Mutating a nanobody against a DUF4160 domain-containing protein

The target was a DUF4160 domain-containing protein, or one domain of it: MPTIRGFEKKKGFRFFFTSHDRGEEPHIHAEGSGGIMKVLLKDLSVEYSRGLTYSEERKILEIVERNRGFFIEEWRKFFKEK

The starting design was a nanobody, numbered here sequentially along its chain: QVQLQESGGGLVQAGGSLRLSCAASGNLSNVNRTGWYRQAPGKEREFVAGIHRTGFTVYADSVKGRFTISRDNAKNTVYLQMNSLKPEDTAVYYCAVKIDLDGRGYGTYTYWGQGTQVTVSS

Folding the sequences together gives this model.
Amino acid sequence: MPTIRGFEKKKGFRFFFTSHDRGEEPHIHAEGSGGIMKVLLKDLSVEYSRGLTYSEERKILEIVERNRGFFIEEWRKFFKEK
Amino acid sequence: QVQLQESGGGLVQAGGSLRLSCAASGNLSNVNRTGWYRQAPGKEREFVAGIHRTGFTVYADSVKGRFTISRDNAKNTVYLQMNSLKPEDTAVYYCAVKIDLDGRGYGTYTYWGQGTQVTVSS
Repeated sequence: MPTIRGFEKKKGFRFFFTSHDRGEEPHIHAEGSGGIMKVLLKDLSVEYSRGLTYSEERKILEIVERNRGFFIEEWRKFFKEK
Repeated sequence: QVQLQESGGGLVQAGGSLRLSCAASGNLSNVNRTGWYRQAPGKEREFVAGIHRTGFTVYADSVKGRFTISRDNAKNTVYLQMNSLKPEDTAVYYCAVKIDLDGRGYGTYTYWGQGTQVTVSS
């Protein structure tokens, strides 16, 4: 059964990853305003984005960049990766 | 469908500067982001800098404060200004353009340039 690791909302967006993400390149999902975005943590590239304005995409990217180290560390803890 | 041409590489002394250019042509309608990557001999290709369609820029920690990515939409060209160069910046630098694949499960595809050599002597 999938387990969700969610984080406190930031600027109206919920950030999370799930047990289904095991083995993938470290990334974070963001959802809000009826849309969703997947951002790789290594280089902040966007793997997909749906239902978001460019302004919302930029806000998400700014939040992910600011919290990149935290999200990487949380990914490693959740999946027990070094 | 997308063609990329890098230029501006060369040999430079440590502390020097270079400006790389990536000129893009072809079907550029769904560009998600343009980025620079580099690969030194015996190492994996690594991310250097990127500029998202929103104008958001991102840099690898190793180049922050020294490198600046910029975009000239009229020329379909992305630049990497590299200042305060160090021997460890020596690598082949690749331009990459990521496009969105609308209607195909919301994925992306990446086109790569041929690469341009940057050599920084001590």

The site on the target combined a loop from Lys42 to Val46, a strand from Glu47 to Arg50, and a helical face bearing Tyr54, Glu57, Arg58, Leu61, Glu62, Glu65 and Arg68. The binder's CDR2 lay mainly against the helix, CDR1 and the framework against the loop, and CDR3 along the strand. All structures and binding outcomes here were computed, and none was checked by experiment. Each trial modified the baseline, meaning the best design up to that point.

1. Thr54Tyr changed a CDR2 residue that rested against the target's Tyr54 and Arg58, with a backbone hydrogen bond to the latter. The variant was predicted to be a far worse binder than the baseline. It could not be placed reliably on the target, probably because a ring was too bulky this close to the helix.

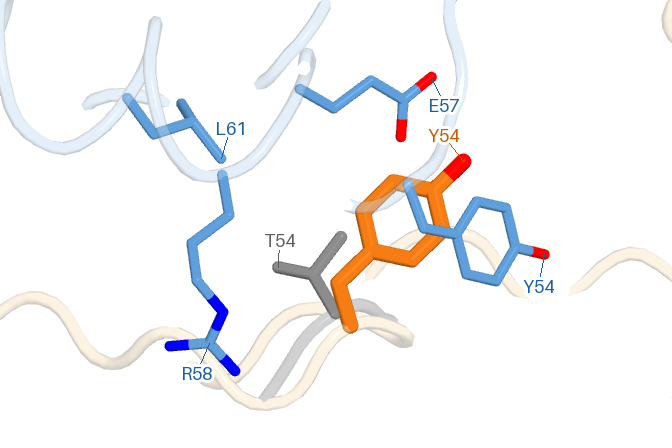
Thr54Tyr overlaid on the baseline pose, with the old side chain gray, the new one orange, and target Tyr54, Glu57, Arg58 and Leu61 blue. In every panel, a dashed line is a polar contact in that particular model; the description keeps to bonds found in a majority of the models.

2. Arg33Gln replaced a CDR1 arginine that touched target Ser45 and held Asp43 through a salt bridge and a hydrogen bond to its backbone. Predicted affinity was about the same. Glutamine gave up Asp43 but kept Ser45 and bonded to the backbone of Val46, which may have compensated.

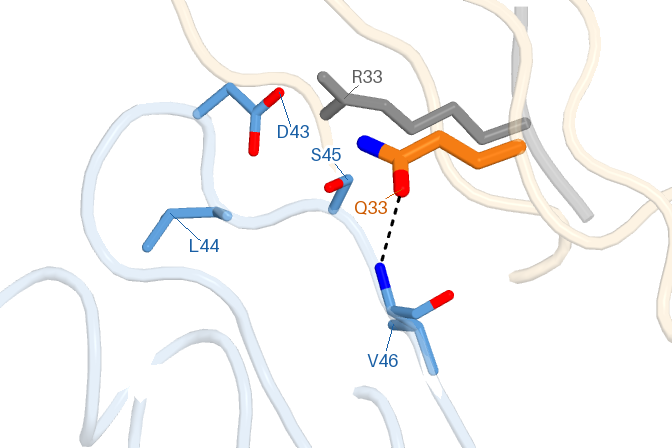
Arg33Gln beside target Asp43, Leu44, Ser45 and Val46.

3. Gly107Ile added a side chain in CDR3, where glycine only grazed target Glu47. The mutation was expected to lower affinity greatly. Isoleucine found no lasting partner, and although contacts appeared elsewhere, binder Asn32 lost its bond to Val46 and binder Thr108 left Glu47. The loop may have needed glycine's small size or backbone freedom.

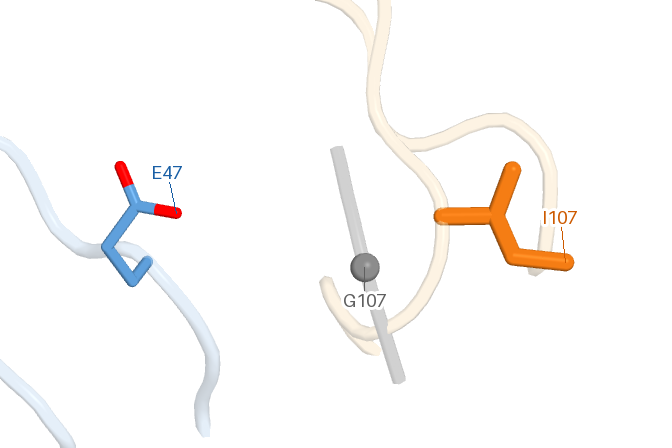
Gly107Ile near target Glu47.

4. Phe56Leu/Tyr106Phe altered the CDR2 ring lying against target Leu44, Leu61, Glu62 and Glu65, and the CDR3 ring against Tyr48 and Arg50. Modelled affinity was sharply reduced. No dependable complex emerged, and this trial alone could not assign the loss to either mutation.

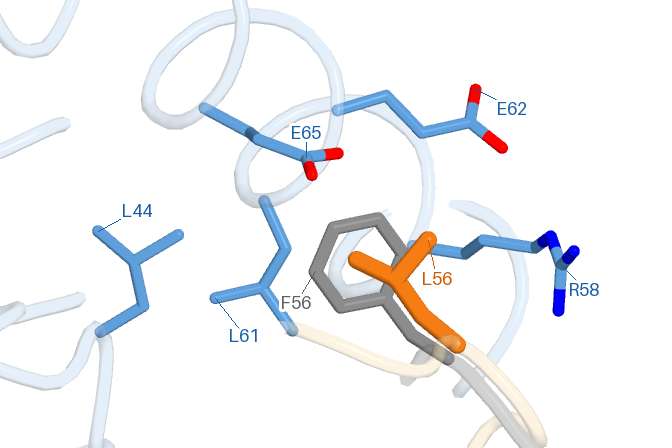
Phe56Leu among target Leu44, Arg58, Leu61, Glu62 and Glu65.

5. Phe56Leu was then tested alone, removing the ring that spanned target Leu44 and the helix. This too was predicted to bind far worse, again without a reliable pose, so it sufficed to explain the previous result. Leucine is hydrophobic, but probably lacked the reach and flat surface to cover this patch.

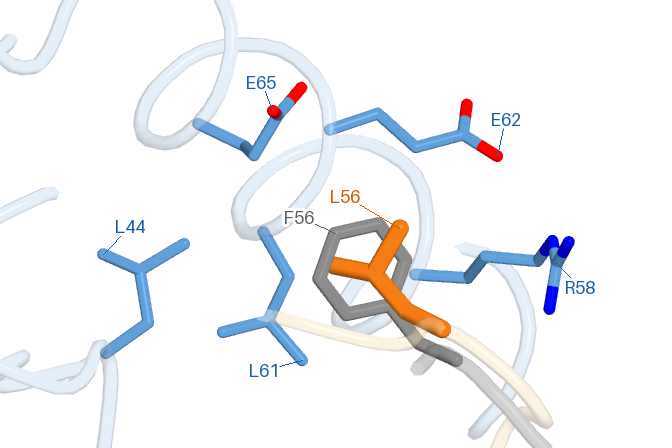
The single mutation Phe56Leu, with target Leu44, Arg58, Leu61, Glu62 and Glu65.

6. Thr54Ser/Thr108Ser removed a methyl group beside target Tyr54 and Arg58, and another from the CDR3 residue against Glu47. Predicted affinity rose, and the pair entered the baseline. Ser54 kept the threonine's contacts, Ser108 only brushed Val46 and Glu47, and binder Arg33 and Tyr37 lost some contact with Asp43. These changes did not explain the gain, and neither mutation was isolated.

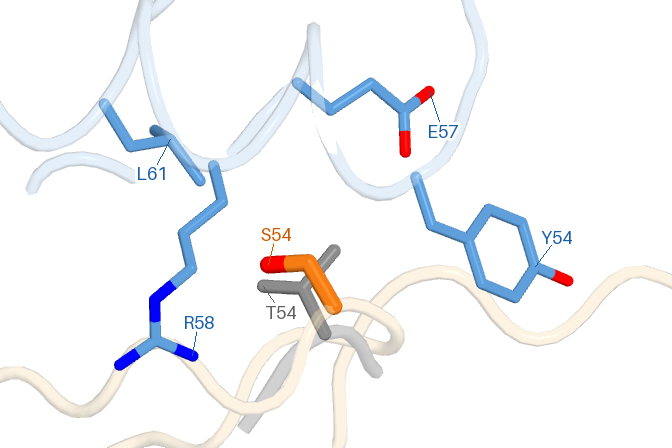
Thr54Ser beside target Tyr54, Glu57, Arg58 and Leu61.

7. His52Lys/Phe56Val replaced the CDR2 histidine against target Glu57 and Leu61, along with the phenylalanine spanning Leu44 and the helix. The pair was expected to weaken binding severely. No convincing pose was found. Valine, smaller even than leucine, was a plausible cause, leaving the lysine's effect unknown.

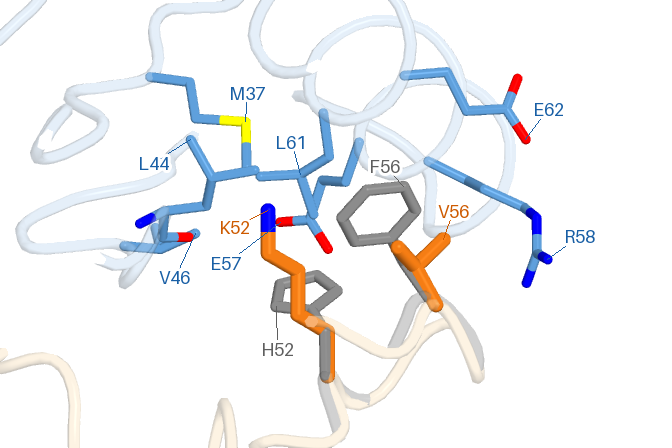
His52Lys/Phe56Val overlaid on the baseline pose, with target residues including Leu44, Glu57, Leu61 and Glu62.

8. Thr57Lys put a positive charge in CDR2 where threonine scarcely reached target Glu65. Computed affinity was essentially unchanged. Lysine remained just as peripheral and formed no salt bridge, suggesting that a nearby opposite charge was not enough.

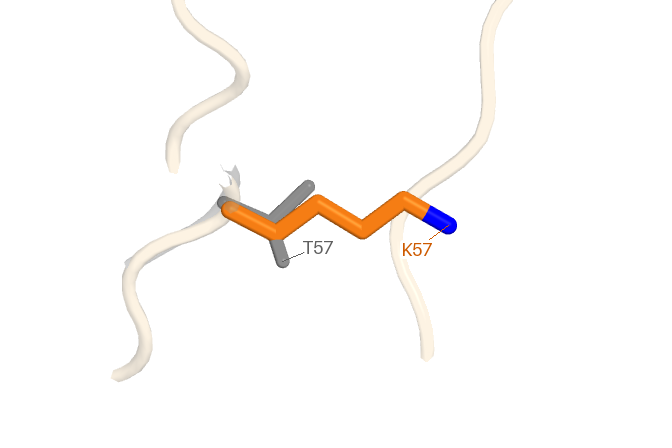
Thr57Lys, with no target residue close enough to be drawn.

9. Arg53Phe/Tyr106Asp changed a CDR2 arginine that lay against target Tyr54 and paired with Glu57, and the CDR3 tyrosine touching Tyr48. The variant was predicted to be a much poorer binder. Its pose was uncertain. Losing the salt bridge or bringing an acid toward an already acidic site could each have hurt.

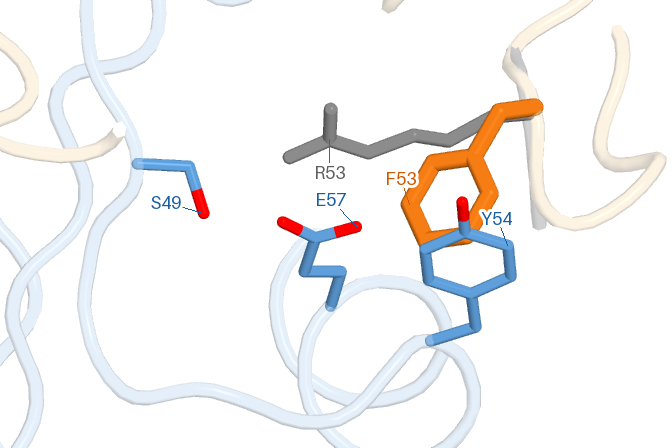
Arg53Phe overlaid on the baseline pose, with target Ser49, Tyr54 and Glu57.

10. Val58Tyr enlarged a CDR2 residue that touched only target Leu44. Modelled affinity increased, and the mutation was carried forward. Tyrosine contacted Asp43, Leu44 and Glu65 and hydrogen-bonded to Arg68, apparently filling space between loop and helix. Binder Tyr37 regained its bond to Asp43, while Arg33 lost its salt bridge there.

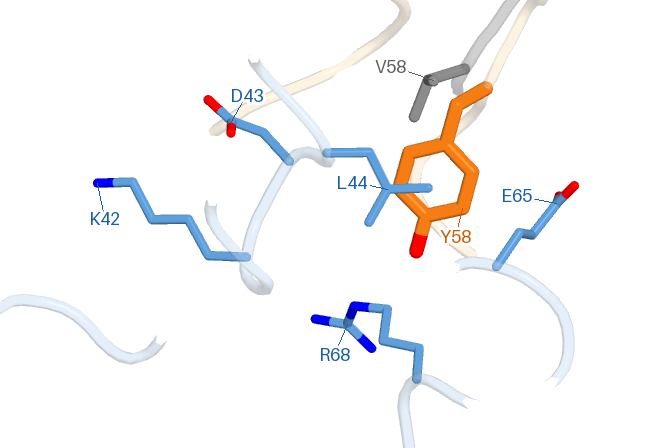
Val58Tyr among target Lys42, Asp43, Leu44, Glu65 and Arg68.

11. Arg33Gln/Arg104Gly removed the arginine contacting target Ser45 and the Asp43 backbone, plus a CDR3 arginine with no stable partner. The pair was expected to leave affinity intact. Gln33 again bonded to the Val46 backbone and Gly104 made no steady contact, so neither charge seemed essential.

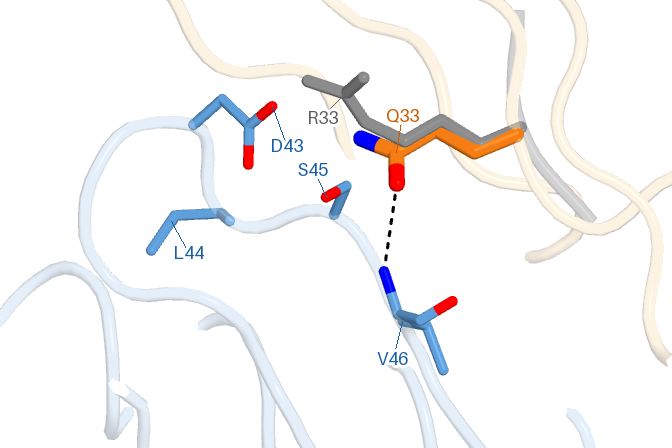
Arg33Gln with target Asp43, Leu44, Ser45 and Val46.

12. Lys98Phe replaced a CDR3 lysine that touched target Ser45 and formed a salt bridge with Glu47. Predicted affinity was reduced. Phenylalanine retained only the Ser45 contact, so the lost charge pairing was the likely cost.

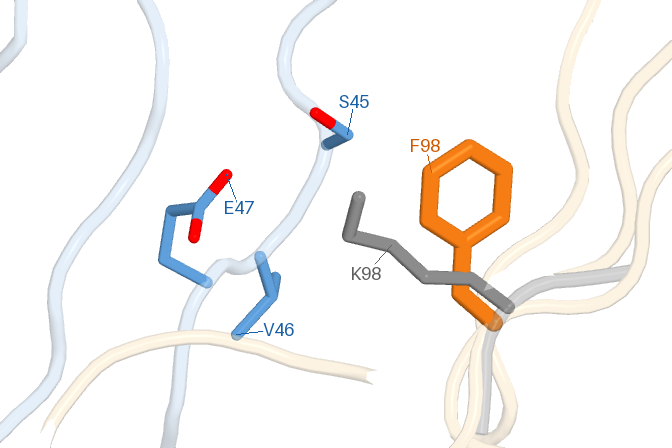
Lys98Phe beside target Ser45, Val46 and Glu47.

13. Arg33Gln returned alone, on a baseline where arginine met target Ser45 and the Asp43 backbone. It was predicted to bind about as well as the baseline. Glutamine again swapped Asp43 for the Val46 backbone, and binder Lys98 gained a hydrogen bond to Ser45. Either way of engaging the loop seemed adequate.

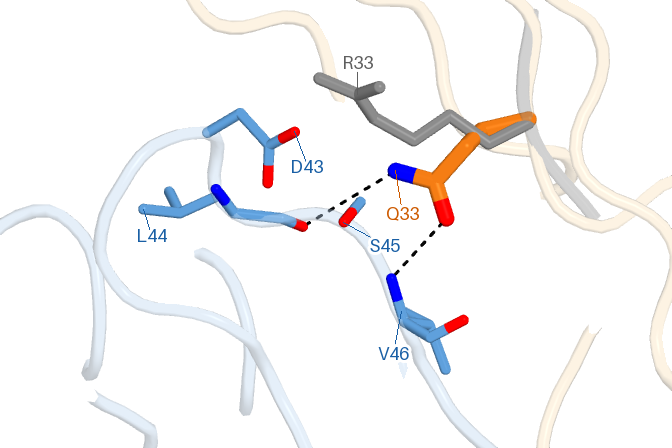
The single mutation Arg33Gln, with target Asp43, Leu44, Ser45 and Val46.

14. Tyr58Phe/Tyr106Ser removed the hydroxyl bonded to target Arg68 and a CDR3 ring that by now only skimmed Tyr48. Computed affinity was neither clearly raised nor lowered. Phe58 contacted Asp43, Leu44, Glu65 and Arg68, and Ser106 stayed marginal. The ring at 58 probably mattered more than its hydroxyl.

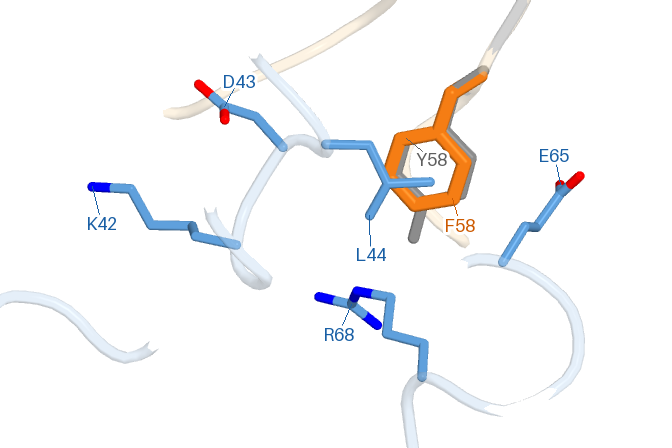
Tyr58Phe among target Lys42, Asp43, Leu44, Glu65 and Arg68.

15. Ser108Lys lengthened a CDR3 serine that, in this baseline, hydrogen-bonded to target Glu47, including backbone to backbone. The mutation was expected to lower affinity. Lysine touched Glu47 and Tyr48 and bonded to the Glu47 backbone, but made no salt bridge, and binder Asn32 lost its bond to Val46. The longer side chain may have disturbed the fit along the strand.

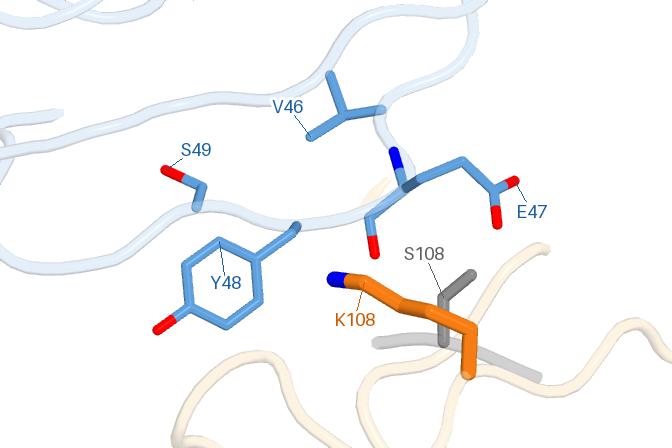
Ser108Lys beside target Val46, Glu47, Tyr48 and Ser49.

16. Tyr58Met put a flexible chain in place of the ring contacting target Asp43, Leu44, Glu65 and Arg68. Modelled affinity fell. Methionine kept Asp43 and Leu44 but, like the original valine, missed the helix, supporting the idea that a ring was needed to span the gap.

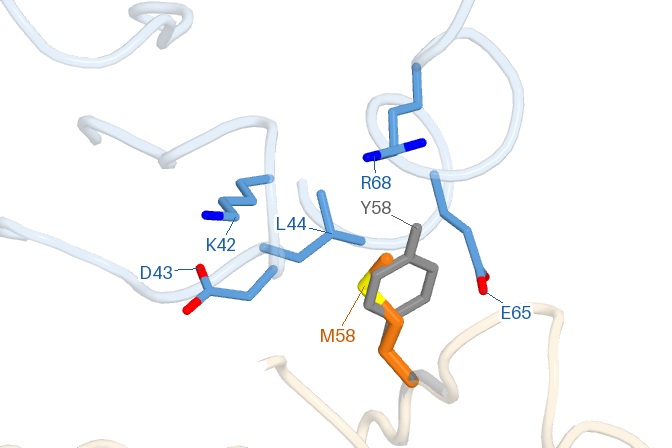
Tyr58Met among target Lys42, Asp43, Leu44, Glu65 and Arg68.

17. Asn32Tyr changed a CDR1 residue that hydrogen-bonded to the backbone of target Val46. The variant was predicted to be a better binder and became the baseline. Tyrosine lay along Val46, Tyr48 and Ser49 and bonded to the Ser49 backbone, probably burying more surface. Binder Arg33 also recovered its salt bridge to Asp43, while binder His52 and Lys98 gained hydrogen bonds to Glu57 and Ser45, respectively.

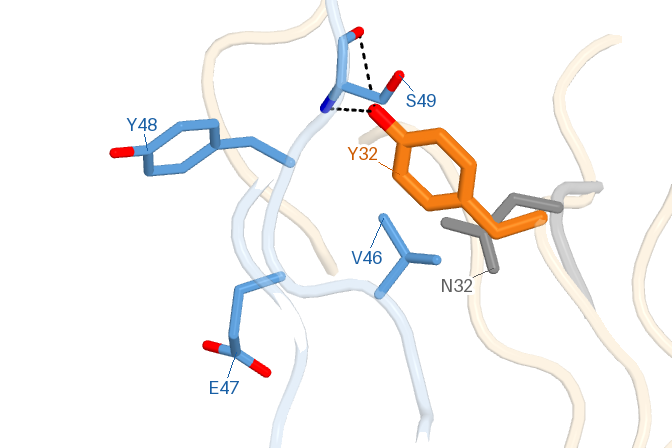
Asn32Tyr beside target Val46, Glu47, Tyr48 and Ser49.

18. Arg33Asn shortened the residue that touched target Ser45 and was again paired with Asp43. Predicted affinity stayed about level, so arginine was retained. Like glutamine, asparagine kept Ser45 and bonded to the Val46 backbone, which apparently offset the lost salt bridge.

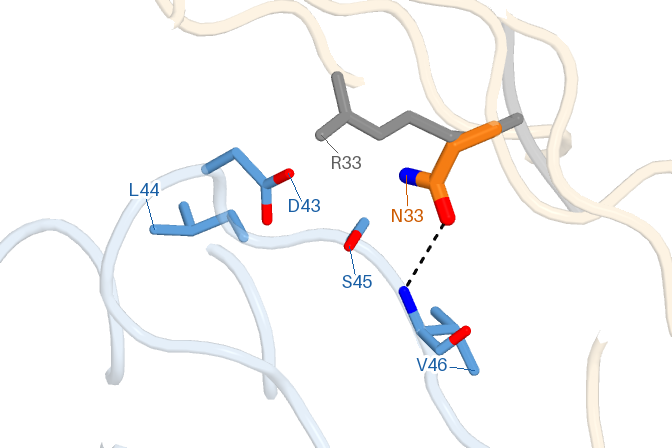
Arg33Asn beside target Asp43, Leu44, Ser45 and Val46.

The best design came from trial 17 and carried Asn32Tyr/Thr54Ser/Val58Tyr/Thr108Ser. It had a confidently modelled interface and was predicted to bind far better than the starting design.

Its sequence was: QVQLQESGGGLVQAGGSLRLSCAASGNLSNVYRTGWYRQAPGKEREFVAGIHRSGFTYYADSVKGRFTISRDNAKNTVYLQMNSLKPEDTAVYYCAVKIDLDGRGYGSYTYWGQGTQVTVSS

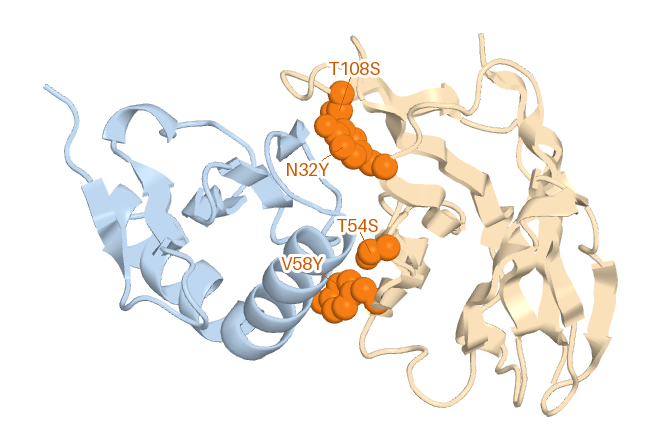
The final complex, with the target pale blue, the binder pale orange, and side chains that differ from the start as orange spheres.

Against this target, the predictions favored aromatic side chains that covered broad stretches of surface: phenylalanine at binder position 56 over target Leu44 and Leu61, tyrosine or phenylalanine at 58 between the loop and helix, and tyrosine at 32 along the strand. They also favored Lys98 paired with target Glu47, and small residues at binder positions 54, 107 and 108. Binder His52 and Arg53 engaged target Glu57, though neither was tested alone. Position 33 accepted arginine or a polar amide, and 57, 104 and 106 appeared tolerant of some change. The changes to avoid, by these predictions, were aliphatic replacements for the rings at 56 and 58, bulk at 54, 107 or 108, and loss of the charge at 98.